Scientist: A helix on this OmpA-like domain-containing protein from Cyanophyceae carries an arginine, which offers both a positive charge and a long hydrocarbon stem. We are designing a nanobody against that face.

The target sequence is MAKKIEENFNKYDIDTVVVVGQTDGQSVGNRVSNLDKTLEKSATGNLPISKLTPGSNADLGLIRALAVVKELQRIFADNNPVETLDAQKSFRAYSAGQLTLPNGTFAEPNPKPDAQRRRIEIRFTKTRKTITAE

The starting nanobody is QVQLVESGGGLVQAGGSLRLSCAASGITSYLYNMAWYRQDPGKQRALVARISFLDYTKYDDSVKGRFTISRDNAKNTVHLQMNSLKPEDTAVYYCNAEDLLTGEQYWGQGTQVTVSS

Colleague: All the structures and binding outcomes here come from computation, and none is measured. Numbering runs sequentially along each chain, with no antibody scheme. That arginine is the target's Arg64, touched by the binder's Leu101. The binder's Leu31, Phe53, Leu54 and Tyr56 meet the hydrophobic target residues Val68, Leu72 and Ile75.

Scientist: What does Tyr30Asp do in CDR1?

Colleague: It is predicted to stabilize the complex, and it becomes the current lead. The tyrosine lies against target Ile120 and hydrogen-bonds to its backbone. Aspartate instead forms a salt bridge with target Arg64, and that charge pairing probably outweighs the lost ring contact.

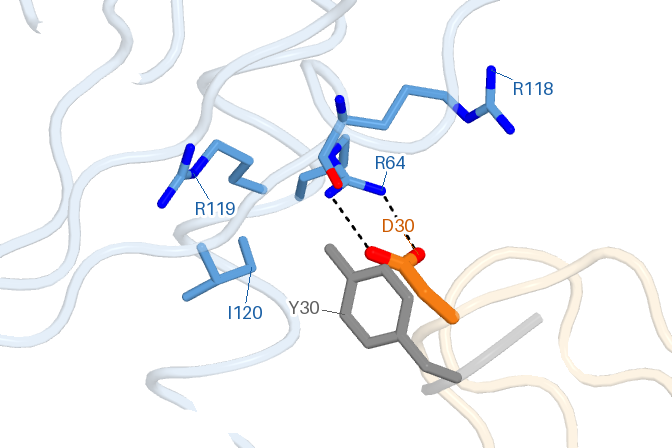
Tyr30Asp near target Arg64 and Ile120, with the old side chain gray, the new one orange and target residues blue. Only one of the repeated predictions is pictured each time, with dashes for its possible hydrogen bonds; the text counts only contacts that most of the models share.

Scientist: What about Tyr56Thr in CDR2 with Leu100Ile in CDR3?

Colleague: The pair is predicted to destabilize the complex greatly, so the current lead stays. Thr56 still touches target Ala2 and Ile75 but lacks the tyrosine's hydrogen bond to the Ala2 backbone. Ile100 keeps target Glu71 and adds Val68, while the binder's Asp30 and Leu31 lose their hold on Arg64. Either substitution could be responsible.

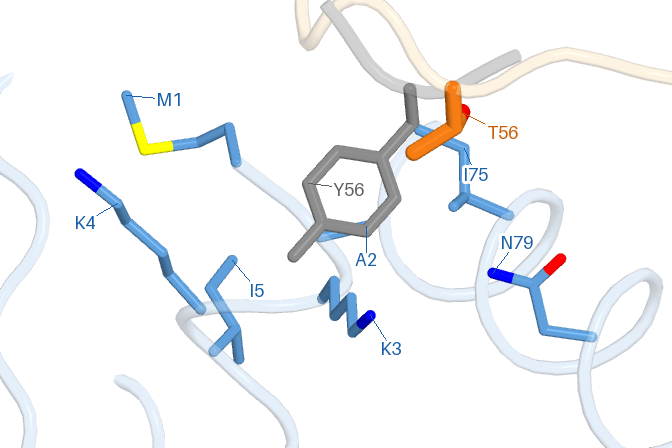
Tyr56Thr beside target Ala2 and Ile75.

Scientist: Suppose CDR2 takes Arg50Lys, Leu54Asp and Tyr56Asp.

Colleague: That trial is predicted to destabilize the complex severely and is dropped. Lys50 swaps a salt bridge with target Asp78 for one with Glu71. Both aspartates hydrogen-bond to the target's N-terminal backbone, but position 54 loses target Leu72 and position 56 loses Ile75. Charged groups are probably poor replacements over this hydrophobic patch.

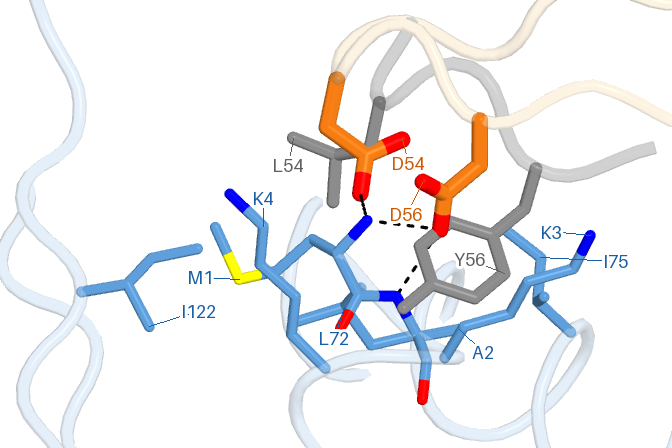
Tyr56Asp and Leu54Asp near target Met1, Ala2, Leu72 and Ile75.

Scientist: And Asp30Leu with Leu100Val?

Colleague: Predicted stability is essentially unchanged, and the current lead is kept. The binder shifts, with Leu30 resting against target Arg118 and Arg119 in place of the Arg64 salt bridge. Val100 leaves target Glu71 and only grazes Ile49, Ser50 and Ala67. New CDR2 contacts with Glu71 and Ile75 may compensate, so that salt bridge appears replaceable.

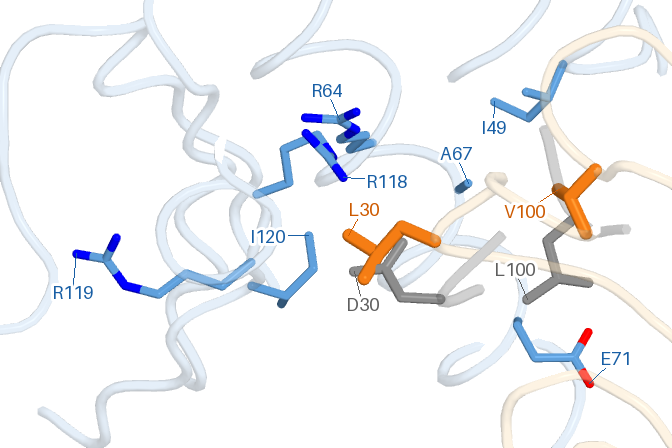
Asp30Leu and Leu100Val among target Ile49, Arg64, Glu71, Arg118 and Arg119.

Scientist: How do Leu31Gly, Leu54Ile and Leu101Met fare together?

Colleague: They are predicted to destabilize the complex strongly and are not kept. Glycine has no side chain to replace Leu31 against target Arg64 and Val68. Met101 retains target Ile63 and Arg64 but loses a backbone hydrogen bond with Ser50. Ile54 adds contacts with target Ala2 and Ile75, so the losses in the other loops are likelier causes, though none is isolated.

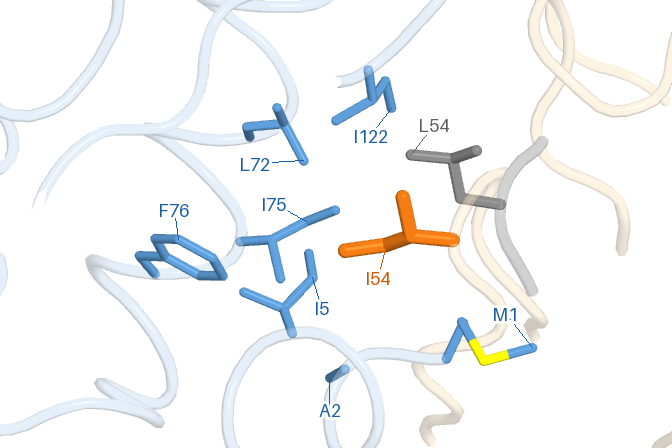
Leu54Ile near target Met1, Ala2, Leu72 and Ile75.

Scientist: What happens with Asp30Ser, Tyr56His and Leu101Asp?

Colleague: This set is predicted to destabilize the complex heavily, leaving the current lead in place. Ser30 makes no lasting contact. Asp101 takes over the salt bridge with target Arg64 but gives up Ile63 and Ser50. As the binder shifts, His56 keeps target Ile75 and moves from Ala2 toward Asp78 and Asn79. Pairing with the arginine seems insufficient to offset these changes.

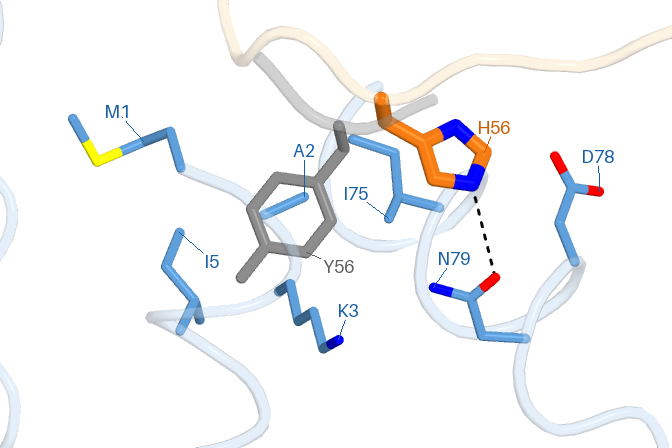
Tyr56His near target Ala2, Ile75, Asp78 and Asn79.

Scientist: Take Ser52Asn, Tyr56Trp and Leu101Asp.

Colleague: The combination is predicted to destabilize the complex sharply and is discarded. No reliable binding arrangement emerges, so the new contacts are unknown. In the current lead, Ser52 brushes target Glu71 and Ile75, Tyr56 lies on Ile75, and Leu101 covers Ile63. Extra bulk in CDR2 or a charge beside Ile63 might interfere.

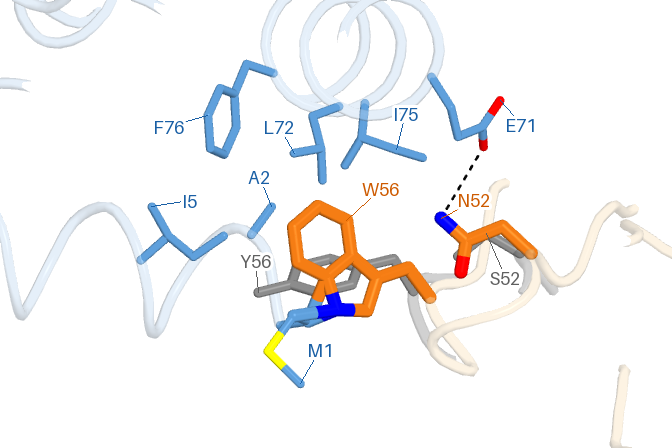
Tyr56Trp and Ser52Asn with target Glu71, Leu72 and Ile75.

Scientist: What of Leu31His, Tyr56Gly and Leu101Gln?

Colleague: These are also predicted to destabilize the complex greatly, and the current lead stands. The binder's placement is again uncertain. The original side chains cover target Val68, Ile75 and Ile63 respectively, so making two polar and removing the third plausibly sacrifices hydrophobic contact in every CDR.

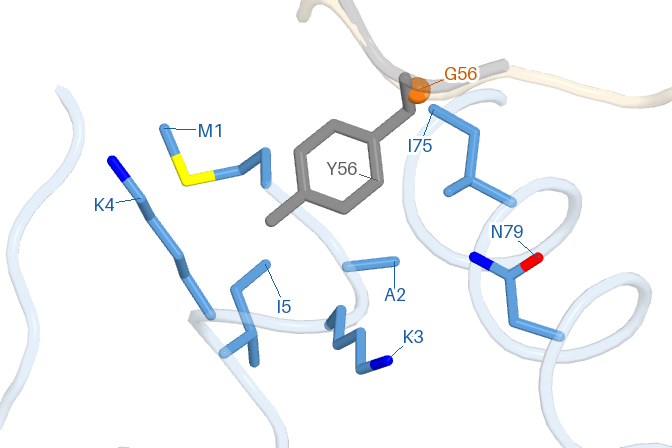
Tyr56Gly, with the variant laid onto the earlier design's pose, near target Ala2 and Ile75.

Scientist: What do Thr102Ser and Gly103Glu do in CDR3?

Colleague: Together they are predicted to stabilize the complex, and both enter the current lead. Position 102 only skims target Ser50, before and after, as does Gly103. Glu103 lies along target Pro48, Ile49 and Ser50, hydrogen-bonding to the backbone of the latter two and to the serine side chain. A carboxylate suits backbone amides and hydroxyls, which suggests the source of the gain, although the glutamate is not tested alone.

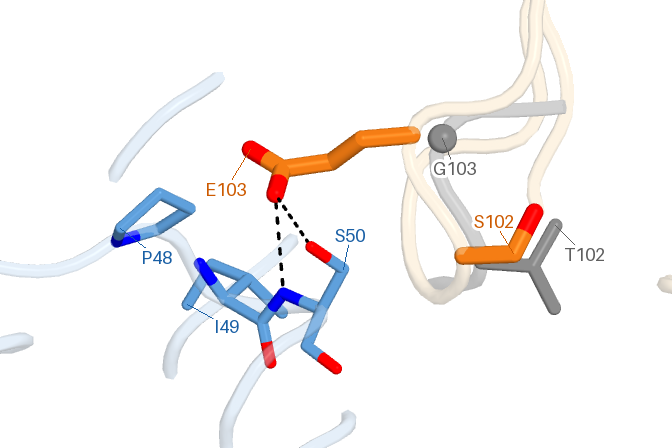
Gly103Glu and Thr102Ser beside target Pro48, Ile49 and Ser50.

Scientist: How about Ser29Glu, Phe53Ile and Leu54Met?

Colleague: The trio is predicted to stabilize the complex and is carried forward. Where Ser29 has no stable partner, Glu29 forms a salt bridge with target Arg64. Ile53 keeps the phenylalanine's contacts with target Val68 and Glu71 and adds Leu72. Met54 trades Leu72 for target Ile5, keeps Ile122 and makes a backbone hydrogen bond to Lys4. The binder's Ser52 also gains a hydrogen bond to target Glu71. Charge pairing and a closer CDR2 fit may both contribute.

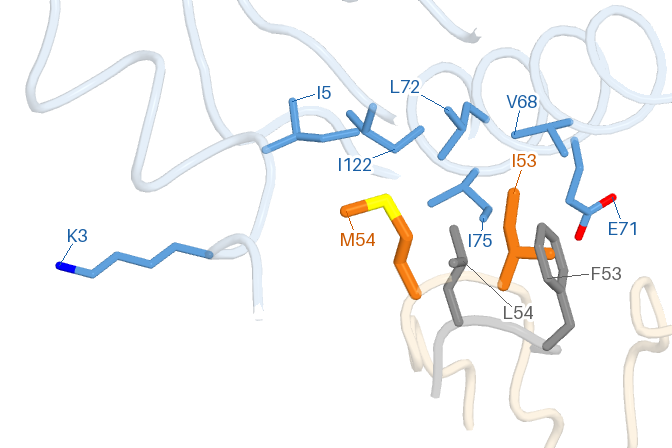
Leu54Met and Phe53Ile among target Ile5, Val68, Glu71, Leu72 and Ile122.

Scientist: What does Glu29Tyr do by itself?

Colleague: It is predicted to destabilize the complex, so Glu29 stays. The tyrosine finds no consistent partner, and the salt bridges from binder positions 29 and 30 to target Arg64 disappear. Asp30 turns to the backbone of target Ile120, and CDR2 loses hydrogen bonds to Glu71 and Lys4. The glutamate's charge may help position the binder.

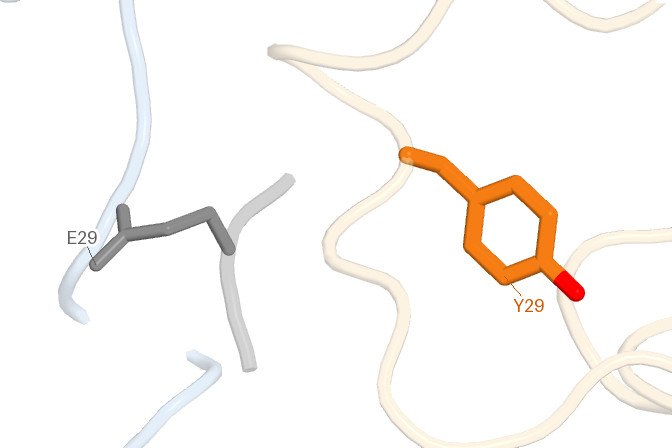
Glu29Tyr, with the old binder laid onto the new pose and no target residue close enough to be drawn.

Scientist: And Leu100Trp?

Colleague: This substitution alone is predicted to destabilize the complex drastically and is rejected. Leucine rests against target Glu71, whereas the tryptophan variant has no dependable modelled placement. The large, rigid ring may not fit against the helix.

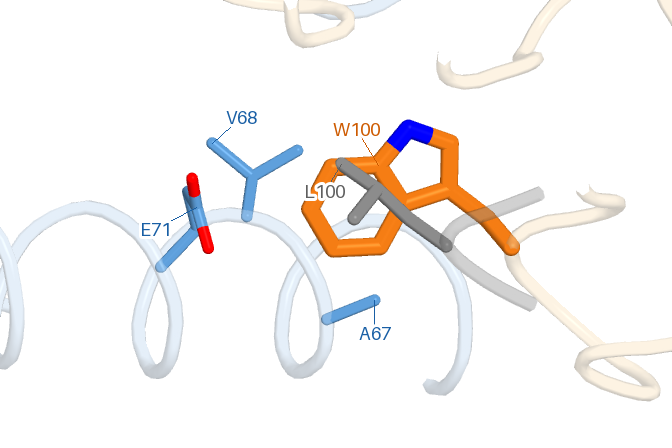
Leu100Trp near target Ala67, Val68 and Glu71.

Scientist: What is the effect of Ile53Thr?

Colleague: Threonine is predicted to destabilize the complex, and isoleucine is retained. Ile53 nestles against target Val68, Glu71 and Leu72, while Thr53 keeps no lasting contact. The Glu29 salt bridge and the hydrogen bonds from Ser52 and Met54 go too. Threonine is similarly branched but smaller and polar, so it probably fills this hydrophobic spot poorly.

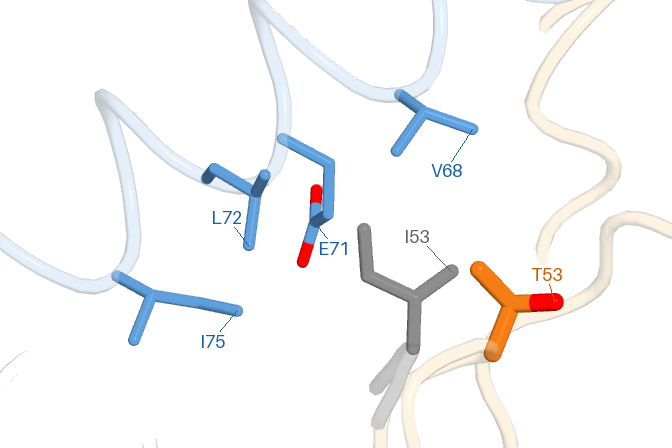
Ile53Thr beside target Val68, Glu71, Leu72 and Ile75.

Scientist: And if Ile53Thr comes with Leu101Gly?

Colleague: The two are predicted to destabilize the complex severely, and neither is kept. Thr53 again lacks a partner. Gly101 makes a backbone hydrogen bond with target Ser50 but loses the leucine's contacts with Ile63 and Arg64. The drop exceeds that for Ile53Thr alone, which suggests that the leucine's side chain matters.

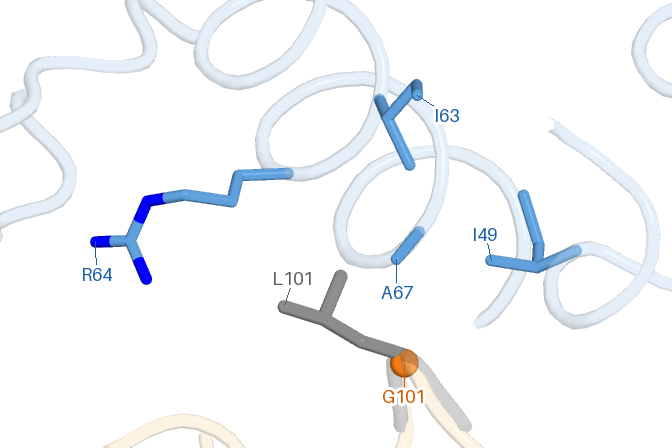
Leu101Gly near target Ile49, Ile63, Arg64 and Ala67.

Scientist: What about Tyr56Phe, Leu100Met and Leu101Phe?

Colleague: They are predicted to destabilize the complex strongly, so the current lead holds. Phe56 keeps target Ile5, Leu72, Ile75 and Phe76, but loses the tyrosine's hydrogen bonds to Glu6 and the Ile5 backbone. Met100 still meets target Glu71, and Phe101 adds Leu60 to Ile63 and Arg64. The missing hydroxyl is a plausible cause, but the Asp30 salt bridge and CDR2 bonds to target Lys4 also vanish, and no substitution is isolated.

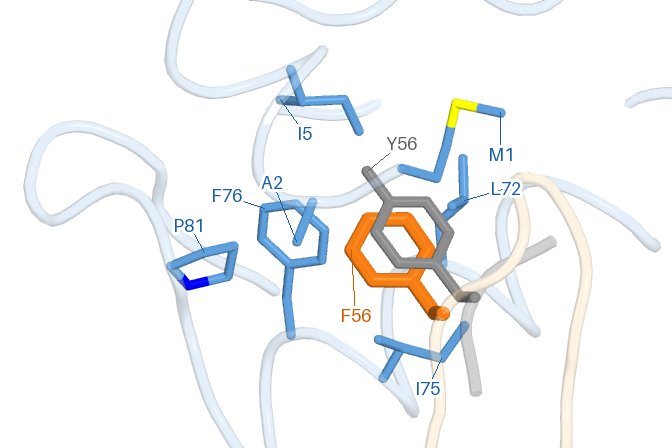
Tyr56Phe among target Ile5, Leu72, Ile75 and Phe76.

Scientist: How does Ile53Met compare with the current lead?

Colleague: It is predicted to destabilize the complex greatly and is set aside. Methionine keeps target Val68 but loses Glu71 and Leu72. Neighboring Met54 loses target Ile5 and its bond to Lys4, and Ser52 loses its bond to Glu71. Shape seems to matter as well as hydrophobicity, though the contacts do not explain why methionine fares worse than threonine.

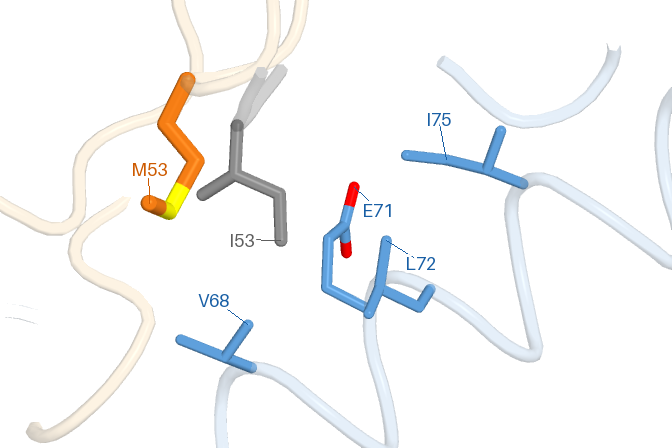
Ile53Met beside target Val68, Glu71, Leu72 and Ile75.

Scientist: Which design is best overall?

Colleague: The one combining Ser29Glu, Tyr30Asp, Phe53Ile, Leu54Met, Thr102Ser and Gly103Glu. Its complex is predicted to be far more stable than the starting one, with a confidently modelled interface.

Its sequence is QVQLVESGGGLVQAGGSLRLSCAASGITEDLYNMAWYRQDPGKQRALVARISIMDYTKYDDSVKGRFTISRDNAKNTVHLQMNSLKPEDTAVYYCNAEDLLSEEQYWGQGTQVTVSS

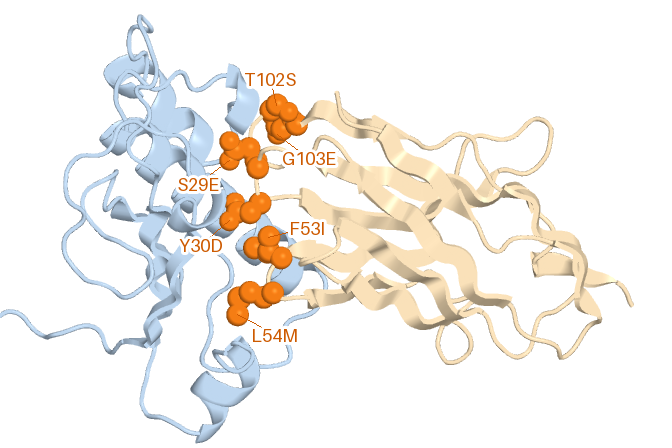
The whole final complex, with the target pale blue, the binder pale orange and side chains that differ from the start as orange spheres.

Scientist: What does this target want from a binder?

Colleague: The predictions favor a hydrophobic center with polar partners around it. Acidic side chains at binder positions 29 and 30 pair with target Arg64, while leucines at 31 and 101 cover that arginine along with Val68 and Ile63. In CDR2, branched Ile53 fits against target Val68 and Leu72, and Met54 reaches Ile5 and Ile122. Tyr56 offers a ring to the patch around target Ile75 and hydrogen bonds to Ile5 and Glu6, though it is never varied alone. The binder's Asn33 and Ser52 hydrogen-bond to target Glu71, Lys58 pairs with Asp78, and Glu103 engages Ser50.

The predictions disfavor tyrosine at binder position 29, threonine or methionine at 53, and tryptophan at 100. They also disfavor combinations that replace Tyr56 or put glycine or polar side chains at 31, 54 or 101, even when new salt bridges or hydrogen bonds appear.